# Mutational analysis of a nanobody designed against Immunity protein 22

The target was Immunity protein 22 of a polymorphic toxin system from Actinomycetes.

Target sequence: MTNTGIFTQSAASVLQDVEEFYFGGALPWYHGSKLTEDGLHVSITLDDPESDDESKTKDYELSAAQIKEAFRKAKQKGYHLCCSAAIESEQLGFGCVQDLDIILQTACYGELVFG

Starting nanobody, numbered sequentially along the chain: QWQLVESGGGLVQAGGSLRLSCTASGFTSDLLIMAWYRQTAGNEREWVAFINDEGEAKYAKSVKGRFTISRDNAKNTVYLQMNSLKPEDTAVYYCATIYVPRRRRRYTIYWGQGTPVTVSS

Predicted starting complex, target first:
Amino acid sequence: MTNTGIFTQSAASVLQDVEEFYFGGALPWYHGSKLTEDGLHVSITLDDPESDDESKTKDYELSAAQIKEAFRKAKQKGYHLCCSAAIESEQLGFGCVQDLDIILQTACYGELVFG
Amino acid sequence: QWQLVESGGGLVQAGGSLRLSCTASGFTSDLLIMAWYRQTAGNEREWVAFINDEGEAKYAKSVKGRFTISRDNAKNTVYLQMNSLKPEDTAVYYCATIYVPRRRRRYTIYWGQGTPVTVSS
């Protein structure tokens, strides 16, 4: 049971942190995100992991709960989260680009595929 | 061969300011993100600020409003202006960059050696 940081962060705040993450193609498999019209999900556009064609992408719709679970799952899998303590004590937005990448791939692909 | 060289660290009184610099050289393509991290003894490195090649910046919540990241692309240099410093800002500050080679499904994060900052009360 974890009742700090990302796990107490509001759904809207979690989704805002993901939406604000975009850094102009800093991760070549990450193509952007946007909040859905209902405000309850963020749509993430990533490379299609089953295609060698770098122009092929897929959209993934994530709730805040799915993002929180992906953080938990990434830790359980032993992925190296550079700033995991800050995410657990403060908010998702305290994570770096590497942390967000790992969390989003875990949420969208179920595992780290690229990187 | 590449280098990331930080400078500008030192001792400063609480409420004071410092400006850190980091110059990148020897990279074969444009750097996409330049960043600052910091680390206190016994803790994980934590993110402080990012800036992309278009000048869009993002800050950790603990420093937003007090720190400003900027870059000079002509000099391949990133700056961290740190104002209203507090004792809890005491850390070794690391410059970092994300390098994306031509084979696009990979990236590498490169780290500088760090520059210590001490904020005394």

All structures and binding effects described here were predicted by computation, and none was measured.

## 1. I33D and Y107H

In the starting nanobody, Ile33 of CDR1 lay against target Phe23 and Ala26. Tyr107 of CDR3 contacted target Leu27, Trp29 and Gly115 and hydrogen-bonded to Asp101. The I33D/Y107H mutant was disfavored by the calculation and was discarded. It could not be placed reliably on the target. A charge beside nonpolar residues, or a smaller and more polar ring at position 107, may have been responsible.

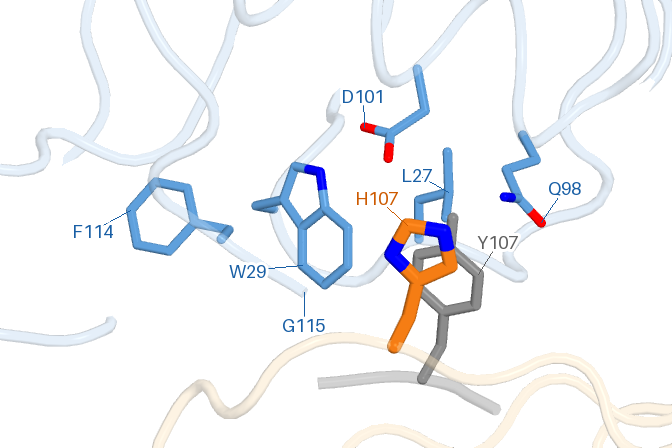
Y107H is shown near target Leu27, Trp29, Asp101 and Gly115, with the old side chain in gray, the new one in orange and target residues in blue. Dashes in these pictures mark polar contacts in a single prediction; the text follows the consensus of the predictions, so the two can differ.

## 2. R105K and R106Y

Both mutations fell in CDR3. Arg105 formed a salt bridge with target Asp47, contacted Glu54 and Phe114, and hydrogen-bonded to the backbones of Ser51 and Gly115. Binder Arg106 only grazed target Trp29 and Gly115. This mutant underperformed in silico, leaving the parent sequence unchanged. No dependable binding geometry emerged. Lysine preserves the charge at position 105, so the tyrosine was a plausible cause, although the two were not separated.

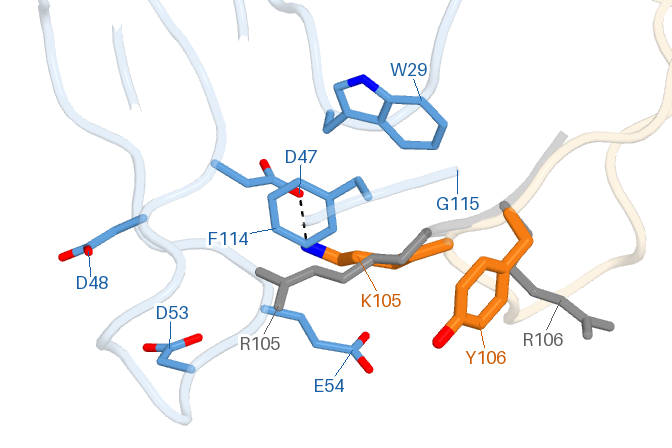
R105K and R106Y are shown with target Trp29, Asp47, Glu54, Phe114 and Gly115.

## 3. I98M, P101N and R105K

Here R105K, at the site paired with target Asp47, accompanied two other CDR3 mutations. I98M replaced a residue resting on target Val97, and P101N one with no persistent contact. The combination was predicted to improve binding and became the parent sequence.

Binder Lys105 kept the salt bridge to target Asp47 and the backbone bond to Gly115 while lying against Trp29 and Phe114. Lysine suits such a site, offering a positive tip to the carboxylate and an aliphatic stem to the rings. Binder Met98 only brushed target Ala26, Leu27 and Val97, Asn101 of the binder remained free, and framework Trp47 lost target Phe94. The gain could not be assigned to one mutation.

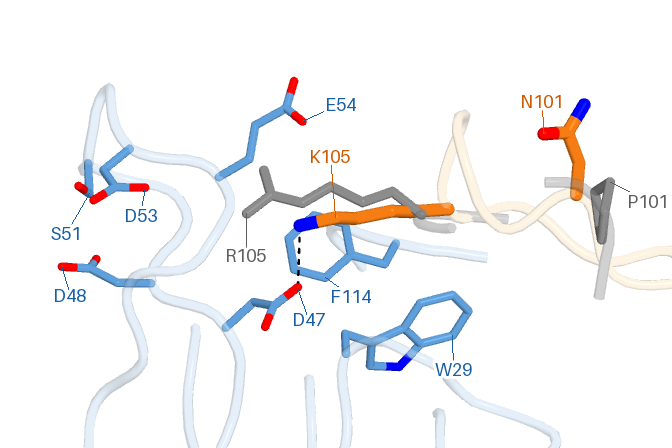
R105K and P101N are shown with target Trp29, Asp47, Ser51 and Phe114.

## 4. F50Y and E56D

In the new parent sequence, CDR2 residues Phe50 and Glu56 each made marginal contact with target Tyr22. With F50Y and E56D, the nanobody was about as likely to bind, by the model, and neither mutation was kept. Tyr50 met target Phe21 and Tyr22 and hydrogen-bonded to the latter's backbone. Binder Asp56 also bonded to target Tyr22, while framework Trp47 lost target Gly95. The added hydrogen bonds may have done little more than replace bonds to water.

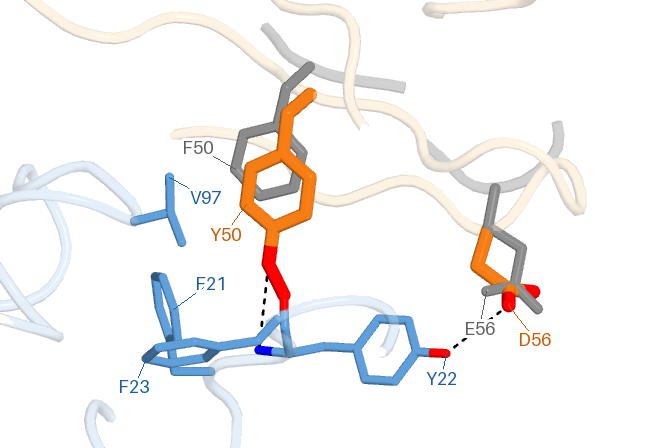
F50Y and E56D are shown beside target Phe21, Tyr22, Phe23 and Val97.

## 5. L31P and I33L

In CDR1, L31P altered a residue without a stable target contact, and I33L one that touched target Ala26. The calculation favored this mutant, and both mutations were carried forward. Leu33 still touched target Ala26, and Pro31 stayed off the interface. In the framework, Tyr37 gained contact with target Cys83, and Glu44 with target Ala85. A stiffer loop or a differently branched side chain may have adjusted how the nanobody sat.

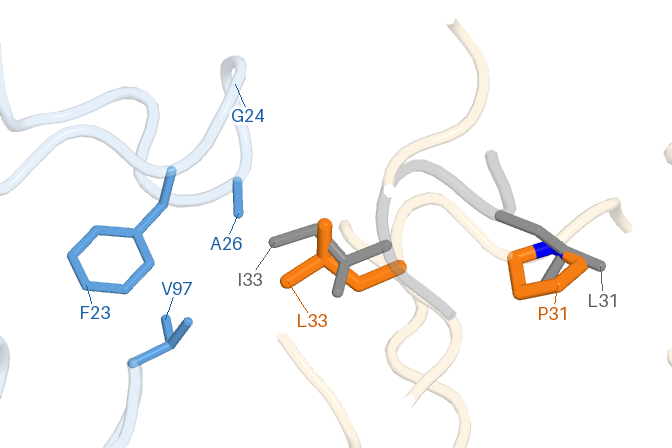
I33L and L31P are shown with target Phe23, Gly24, Ala26 and Val97.

## 6. R103P and R106S

These mutations removed two CDR3 arginines: Arg103, which had no lasting target contact, and Arg106, which rested on target Gly115. Together they were predicted to impair binding severely and were not adopted. Ser106 retained that contact and Pro103 made none, but binder Leu33 and Glu44 lost their packing against target Ala26 and Ala85, respectively. Proline may have distorted the loop, or losing two positive charges may have lessened attraction to the acidic target.

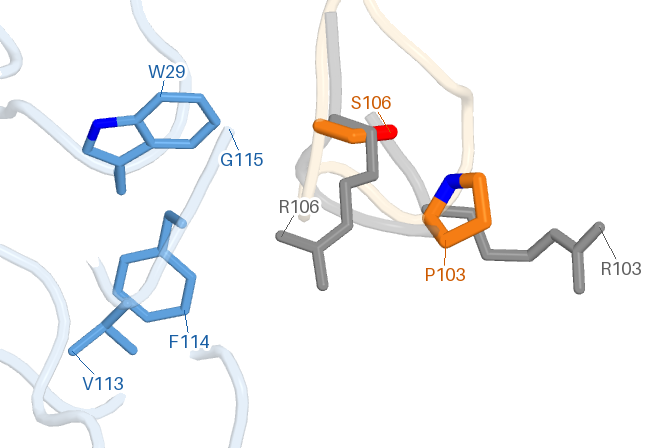
R106S and R103P are shown with target Trp29, Val113, Phe114 and Gly115.

## 7. L32D, D53L and R106S

R106S, beside target Gly115, was next combined with L32D in CDR1 and D53L in CDR2. Leu32 had contacted target Ala26, whereas binder Asp53 had no steady partner. The mutant outperformed the parent sequence in silico and replaced it. Neither Asp32 nor Leu53 engaged the target, and Ser106 only skimmed target Trp29 and Gly115, so the contacts did not explain the gain. Serine was evidently tolerable here, which cast more suspicion on R103P in mutant 6.

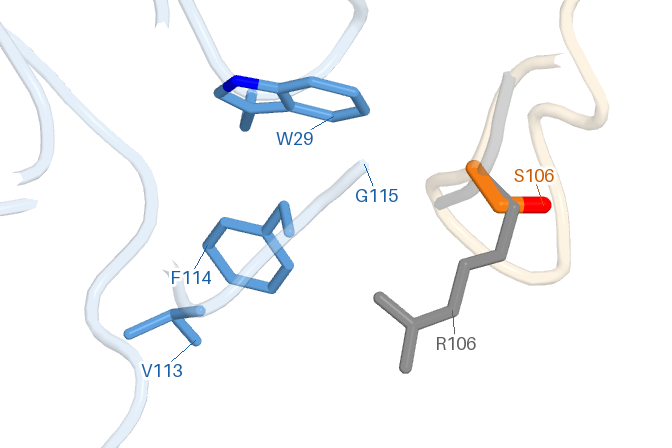
R106S is shown beside target Trp29, Phe114 and Gly115.

## 8. V100Y and K105M

Within CDR3, Val100 sat against target Pro28, and Lys105 held the salt bridge to target Asp47. Introducing V100Y and K105M made the nanobody far less likely to bind, by the model, and the parent sequence was retained. No reliable complex was obtained. Methionine resembles the lysine stem but cannot form a salt bridge, and tyrosine may have been too bulky beside the proline.

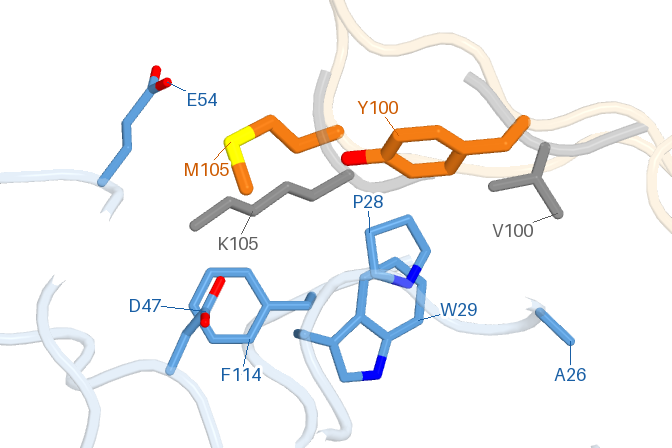
K105M and V100Y are shown with target Pro28, Trp29, Asp47 and Phe114.

## 9. L33F, I51W and S106L

This mutant enlarged a side chain in each CDR. Leu33 had touched target Ala26, Ile51 had no consistent target contact, and Ser106 lightly met target Trp29 and Gly115. The calculation strongly disfavored the set, which was dropped. Phe33 lay against target Val97 instead of Ala26, Leu106 contacted target Gly115, and binder Trp51 found no partner. Position 51 usually points into the nanobody fold, so tryptophan may have strained CDR2; Phe33 could also have crowded the interface.

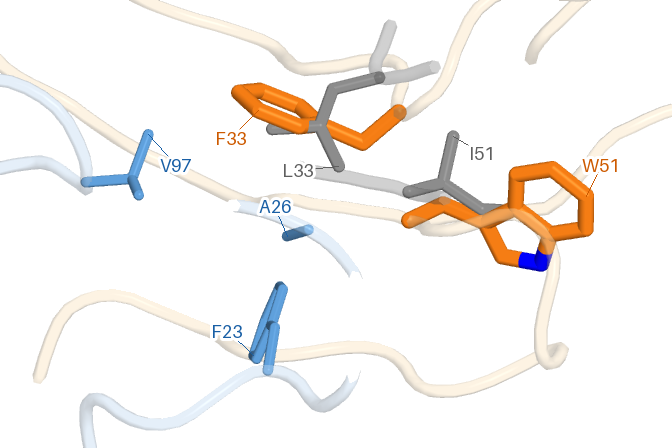
L33F and I51W are shown with target Phe23, Ala26 and Val97.

## 10. K58Y, M98H and R102W

Lys58 of CDR2 hydrogen-bonded to the backbone of target Glu20. In CDR3, Met98 grazed target Leu27 and Val97, while Arg102 bonded to the backbone of target Gly25 and contacted Pro28. Replacing all three with aromatic residues was predicted to impair binding greatly, and none was kept.

Tyr58 lay on target Tyr22, Trp102 on target Gly25 and Pro28, and His98 scarcely reached target Val97. Both backbone bonds disappeared, and several contacts elsewhere rearranged. Ring packing apparently did not substitute for long, positively charged hydrogen-bond donors.

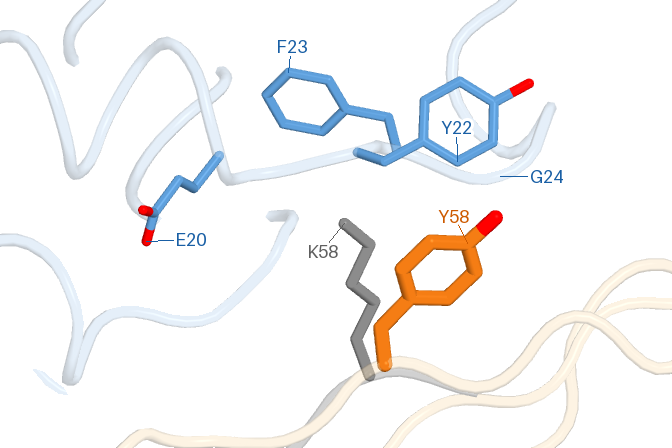
K58Y is shown near target Glu20, Tyr22, Phe23 and Gly24.

## 11. M98L and Y107V

In CDR3, M98L changed a residue loosely touching target Leu27 and Val97, and Y107V removed a ring set against target Leu27, Trp29, Gln98 and Gly115. The mutant underperformed by a wide margin in silico and was set aside. Both new residues made only glancing contacts, and framework Glu44 lost its bond to the backbone of target Ala85. Valine was probably too short to fill the space left by tyrosine.

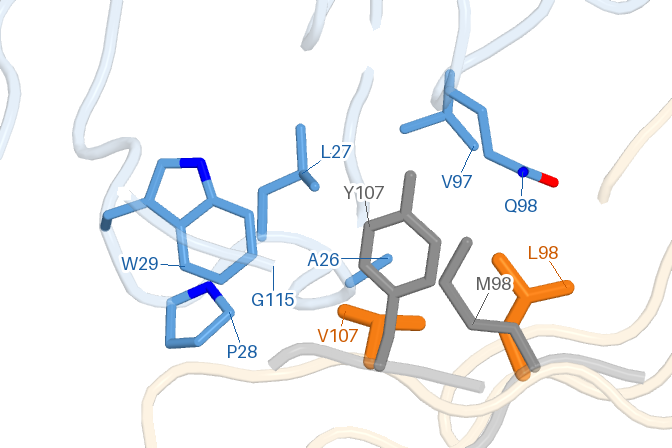
Y107V and M98L are shown with target Leu27, Trp29, Val97, Gln98 and Gly115.

## 12. F50H and E56I

In CDR2, Phe50 now contacted target Phe23, Cys96 and Val97, and Glu56 just reached target Gly24. The F50H/E56I mutant was more likely to bind, by the model, and became the parent sequence. His50 and Ile56 both settled against target Phe23, although binder Leu33 lost target Ala26. Flanking that phenyl ring with an imidazole and a hydrophobic side chain may have helped, as may removing a negative charge near an acidic target.

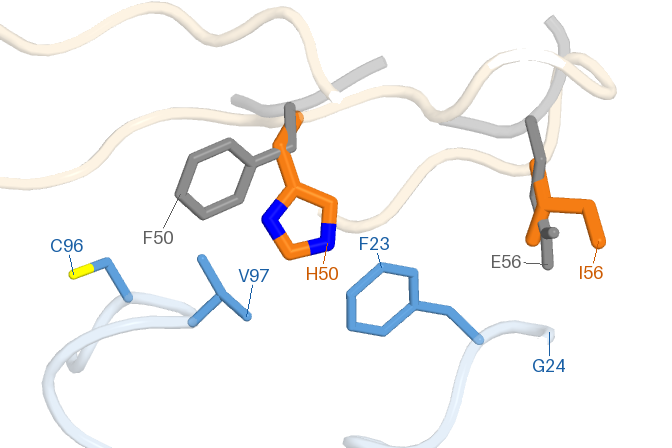
F50H and E56I are shown with target Phe23, Gly24, Cys96 and Val97.

## 13. S106G, Y107F and I109Q

Of these CDR3 residues, Tyr107 was the most engaged, lying against target Leu27, Trp29 and Gly115. Ser106 brushed target Trp29 and Gly115, and Ile109 brushed target Gln98. The triple mutant was heavily disfavored by the calculation and was not retained. Phe107 kept target Leu27 and Trp29 but exchanged Gly115 for Gln98, to which binder Gln109 hydrogen-bonded. Gly106 of the binder remained marginal. These modest changes did not account for so large an effect; added loop flexibility or the missing hydroxyl may have contributed.

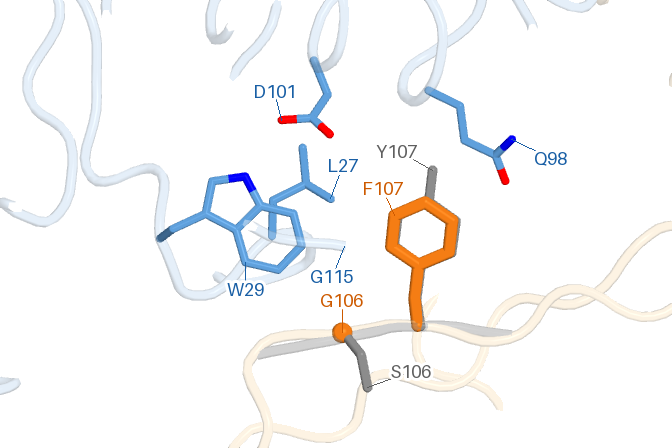
Y107F and S106G are shown with target Leu27, Trp29, Gln98, Asp101 and Gly115.

## 14. H50F and E54D

H50F restored phenylalanine at the CDR2 site touching target Phe23, and E54D shortened a CDR2 residue with no regular target contact. The pair was predicted to impair binding, so the parent sequence stood. Phe50 met target Val97 instead, and binder Asp54 stayed unengaged. Binder Ile56 and Lys58 gained target Tyr22, with the lysine leaving Phe23. Histidine may have suited this partly polar neighborhood better than phenylalanine.

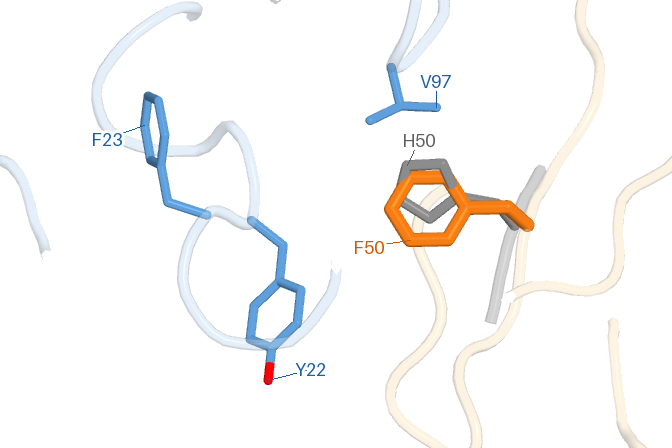
H50F is shown beside target Tyr22, Phe23 and Val97.

## 15. L33Y, R102E and Y107M

Leu33 of CDR1 lay against target Phe23 and Val97. In CDR3, Arg102 engaged target Gly25 and Pro28, and Tyr107 covered target Leu27, Trp29 and Gly115. With all three replaced, the nanobody was much less likely to bind, by the model, and the mutant was rejected. Its position on the target was too uncertain to assign contacts. Crowding at position 33, charge reversal at 102 and loss of the ring at 107 were all plausible causes.

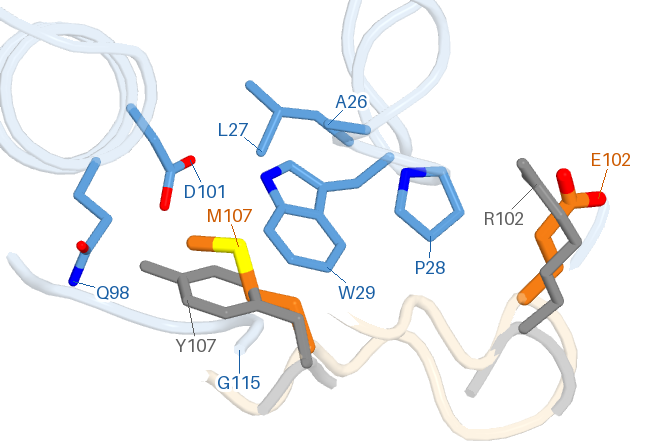
Y107M and R102E are shown with target Leu27, Pro28, Trp29 and Gly115.

## 16. K105A and Y107H

Both CDR3 residues bordered target Trp29 and Gly115, and Lys105 also paired with target Asp47. In silico, the K105A/Y107H mutant greatly underperformed and was discarded. It gave no trustworthy bound arrangement. Alanine offers neither the charge nor the long stem of lysine, and histidine presents less surface than tyrosine, so neighboring anchors were probably weakened together.

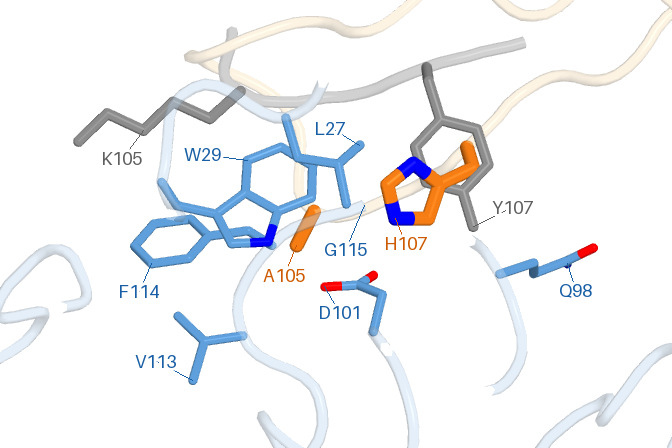
Y107H and K105A, overlaid on the pose of the parent sequence, are shown with target Leu27, Trp29, Phe114 and Gly115.

## 17. H50F and L53I

H50F, adjoining target Phe23, was paired this time with L53I, at a CDR2 position off the interface. The calculation disfavored the mutant, and it was not carried forward. Phe50 contacted target Phe23 and Val97, binder Leu33 regained target Ala26, and Ile53 made no steady contact. The added packing did not explain the result. Because mutants 14 and 17 shared H50F alongside different conservative mutations, they suggested a preference for histidine without isolating it.

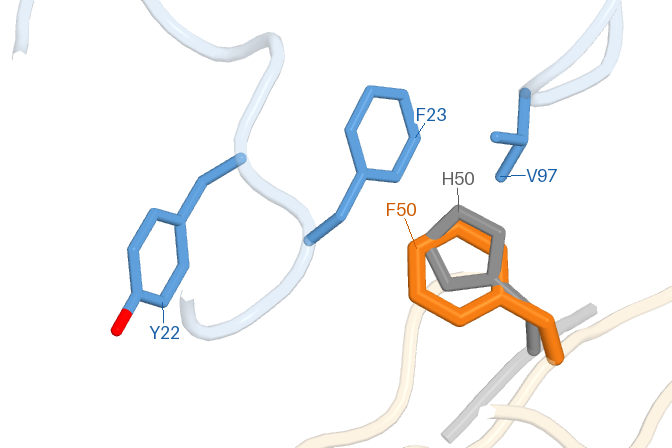
H50F is shown with target Tyr22, Phe23 and Val97.

## 18. R102T and Y107I

These mutations put β-branched residues into CDR3, where Arg102 had bonded to the backbone of target Gly25 and Tyr107 had contacted target Leu27, Trp29 and Gly115. They were predicted to impair binding sharply, and neither was adopted. Thr102 kept target Pro28 but lacked the hydrogen bond, and Ile107 no longer reached target Gly115. Binder Val100 gained target Ala26, while Lys58 lost target Phe23. The shorter side chains probably could not span the same surface.

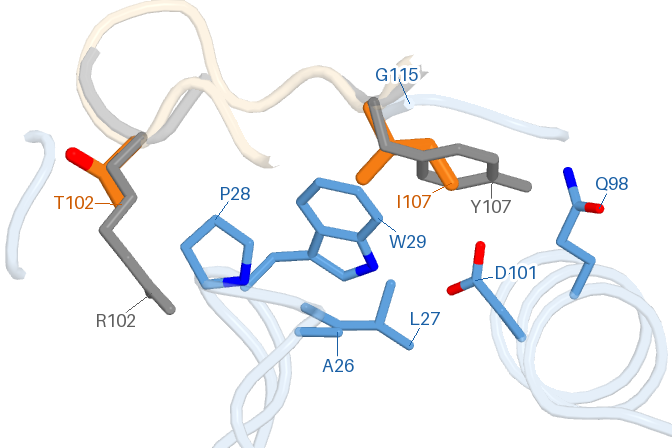
Y107I and R102T are shown with target Ala26, Leu27, Pro28, Trp29 and Gly115.

## 19. L33T and N52D

Leu33 of CDR1 rested on target Phe23 and Val97, and Asn52 of CDR2 faintly touched target Phe23 and Gly24. The L33T/N52D mutant was strongly disfavored by the calculation and was dropped. Thr33 merely grazed target Ala26, while Asp52 hydrogen-bonded to target Tyr22 and contacted Gly24. Binder His50 lost target Phe23, and Lys58 gained target Phe21. The new polar contact apparently did not offset reduced nonpolar packing around target Phe23.

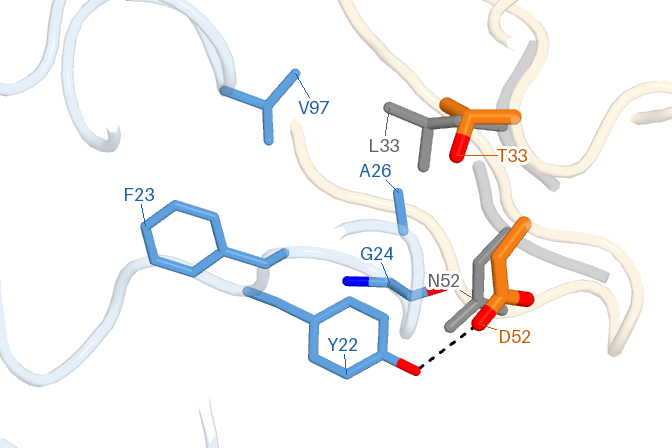
N52D and L33T are shown with target Tyr22, Phe23, Gly24, Ala26 and Val97.

## Final design and target preferences

Mutant 12 was the best design overall and far outperformed the starting nanobody in silico, with a confidently modelled interface. It carried L31P, L32D, I33L, F50H, D53L, E56I, I98M, P101N, R105K and R106S.

Final sequence: QWQLVESGGGLVQAGGSLRLSCTASGFTSDPDLMAWYRQTAGNEREWVAHINLEGIAKYAKSVKGRFTISRDNAKNTVYLQMNSLKPEDTAVYYCATMYVNRRRKSYTIYWGQGTPVTVSS

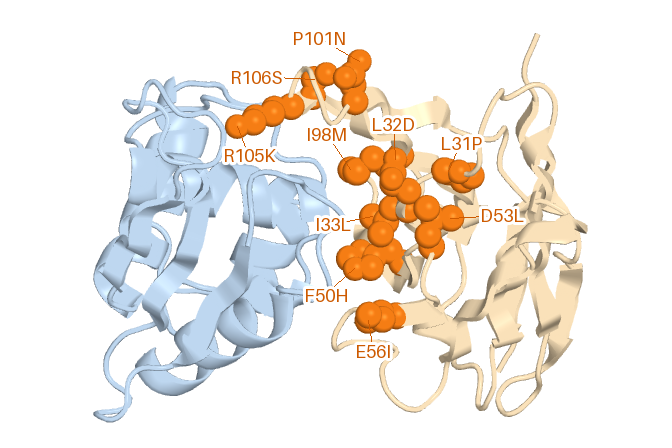
The final complex is shown with the target in pale blue, the binder in pale orange and side chains that differ from the start as orange spheres.

Because every mutant combined mutations, preferences at single positions remained inferences. In CDR3, the predictions favored a long, positively charged residue at 105, pairing with target Asp47 beside Trp29 and Phe114. They also favored tyrosine at 107 against target Leu27, Trp29 and Gly115, arginine at 102 reaching the backbone of target Gly25, and a compact valine at 100 on target Pro28.

Around target Phe23, the predictions favored a medium-sized aliphatic residue at binder position 33, histidine at 50, isoleucine at 56 and lysine at 58. The unmutated framework completed the modelled interface. Its Tyr37 and Trp47 provided aromatic surface for target Cys82, Cys83, Gly95 and Cys96, and its Glu44 hydrogen-bonded to target Ser84 and Ala85. Binder Lys61 paired with target Asp17 and joined binder Ser62 against target Phe94.

The calculations disfavored every mutant that replaced binder Tyr107, removed the positive charge at 102 or 105, or put a polar or aromatic residue at 33. New hydrogen bonds or larger rings elsewhere did not rescue predicted binding when these features were lost.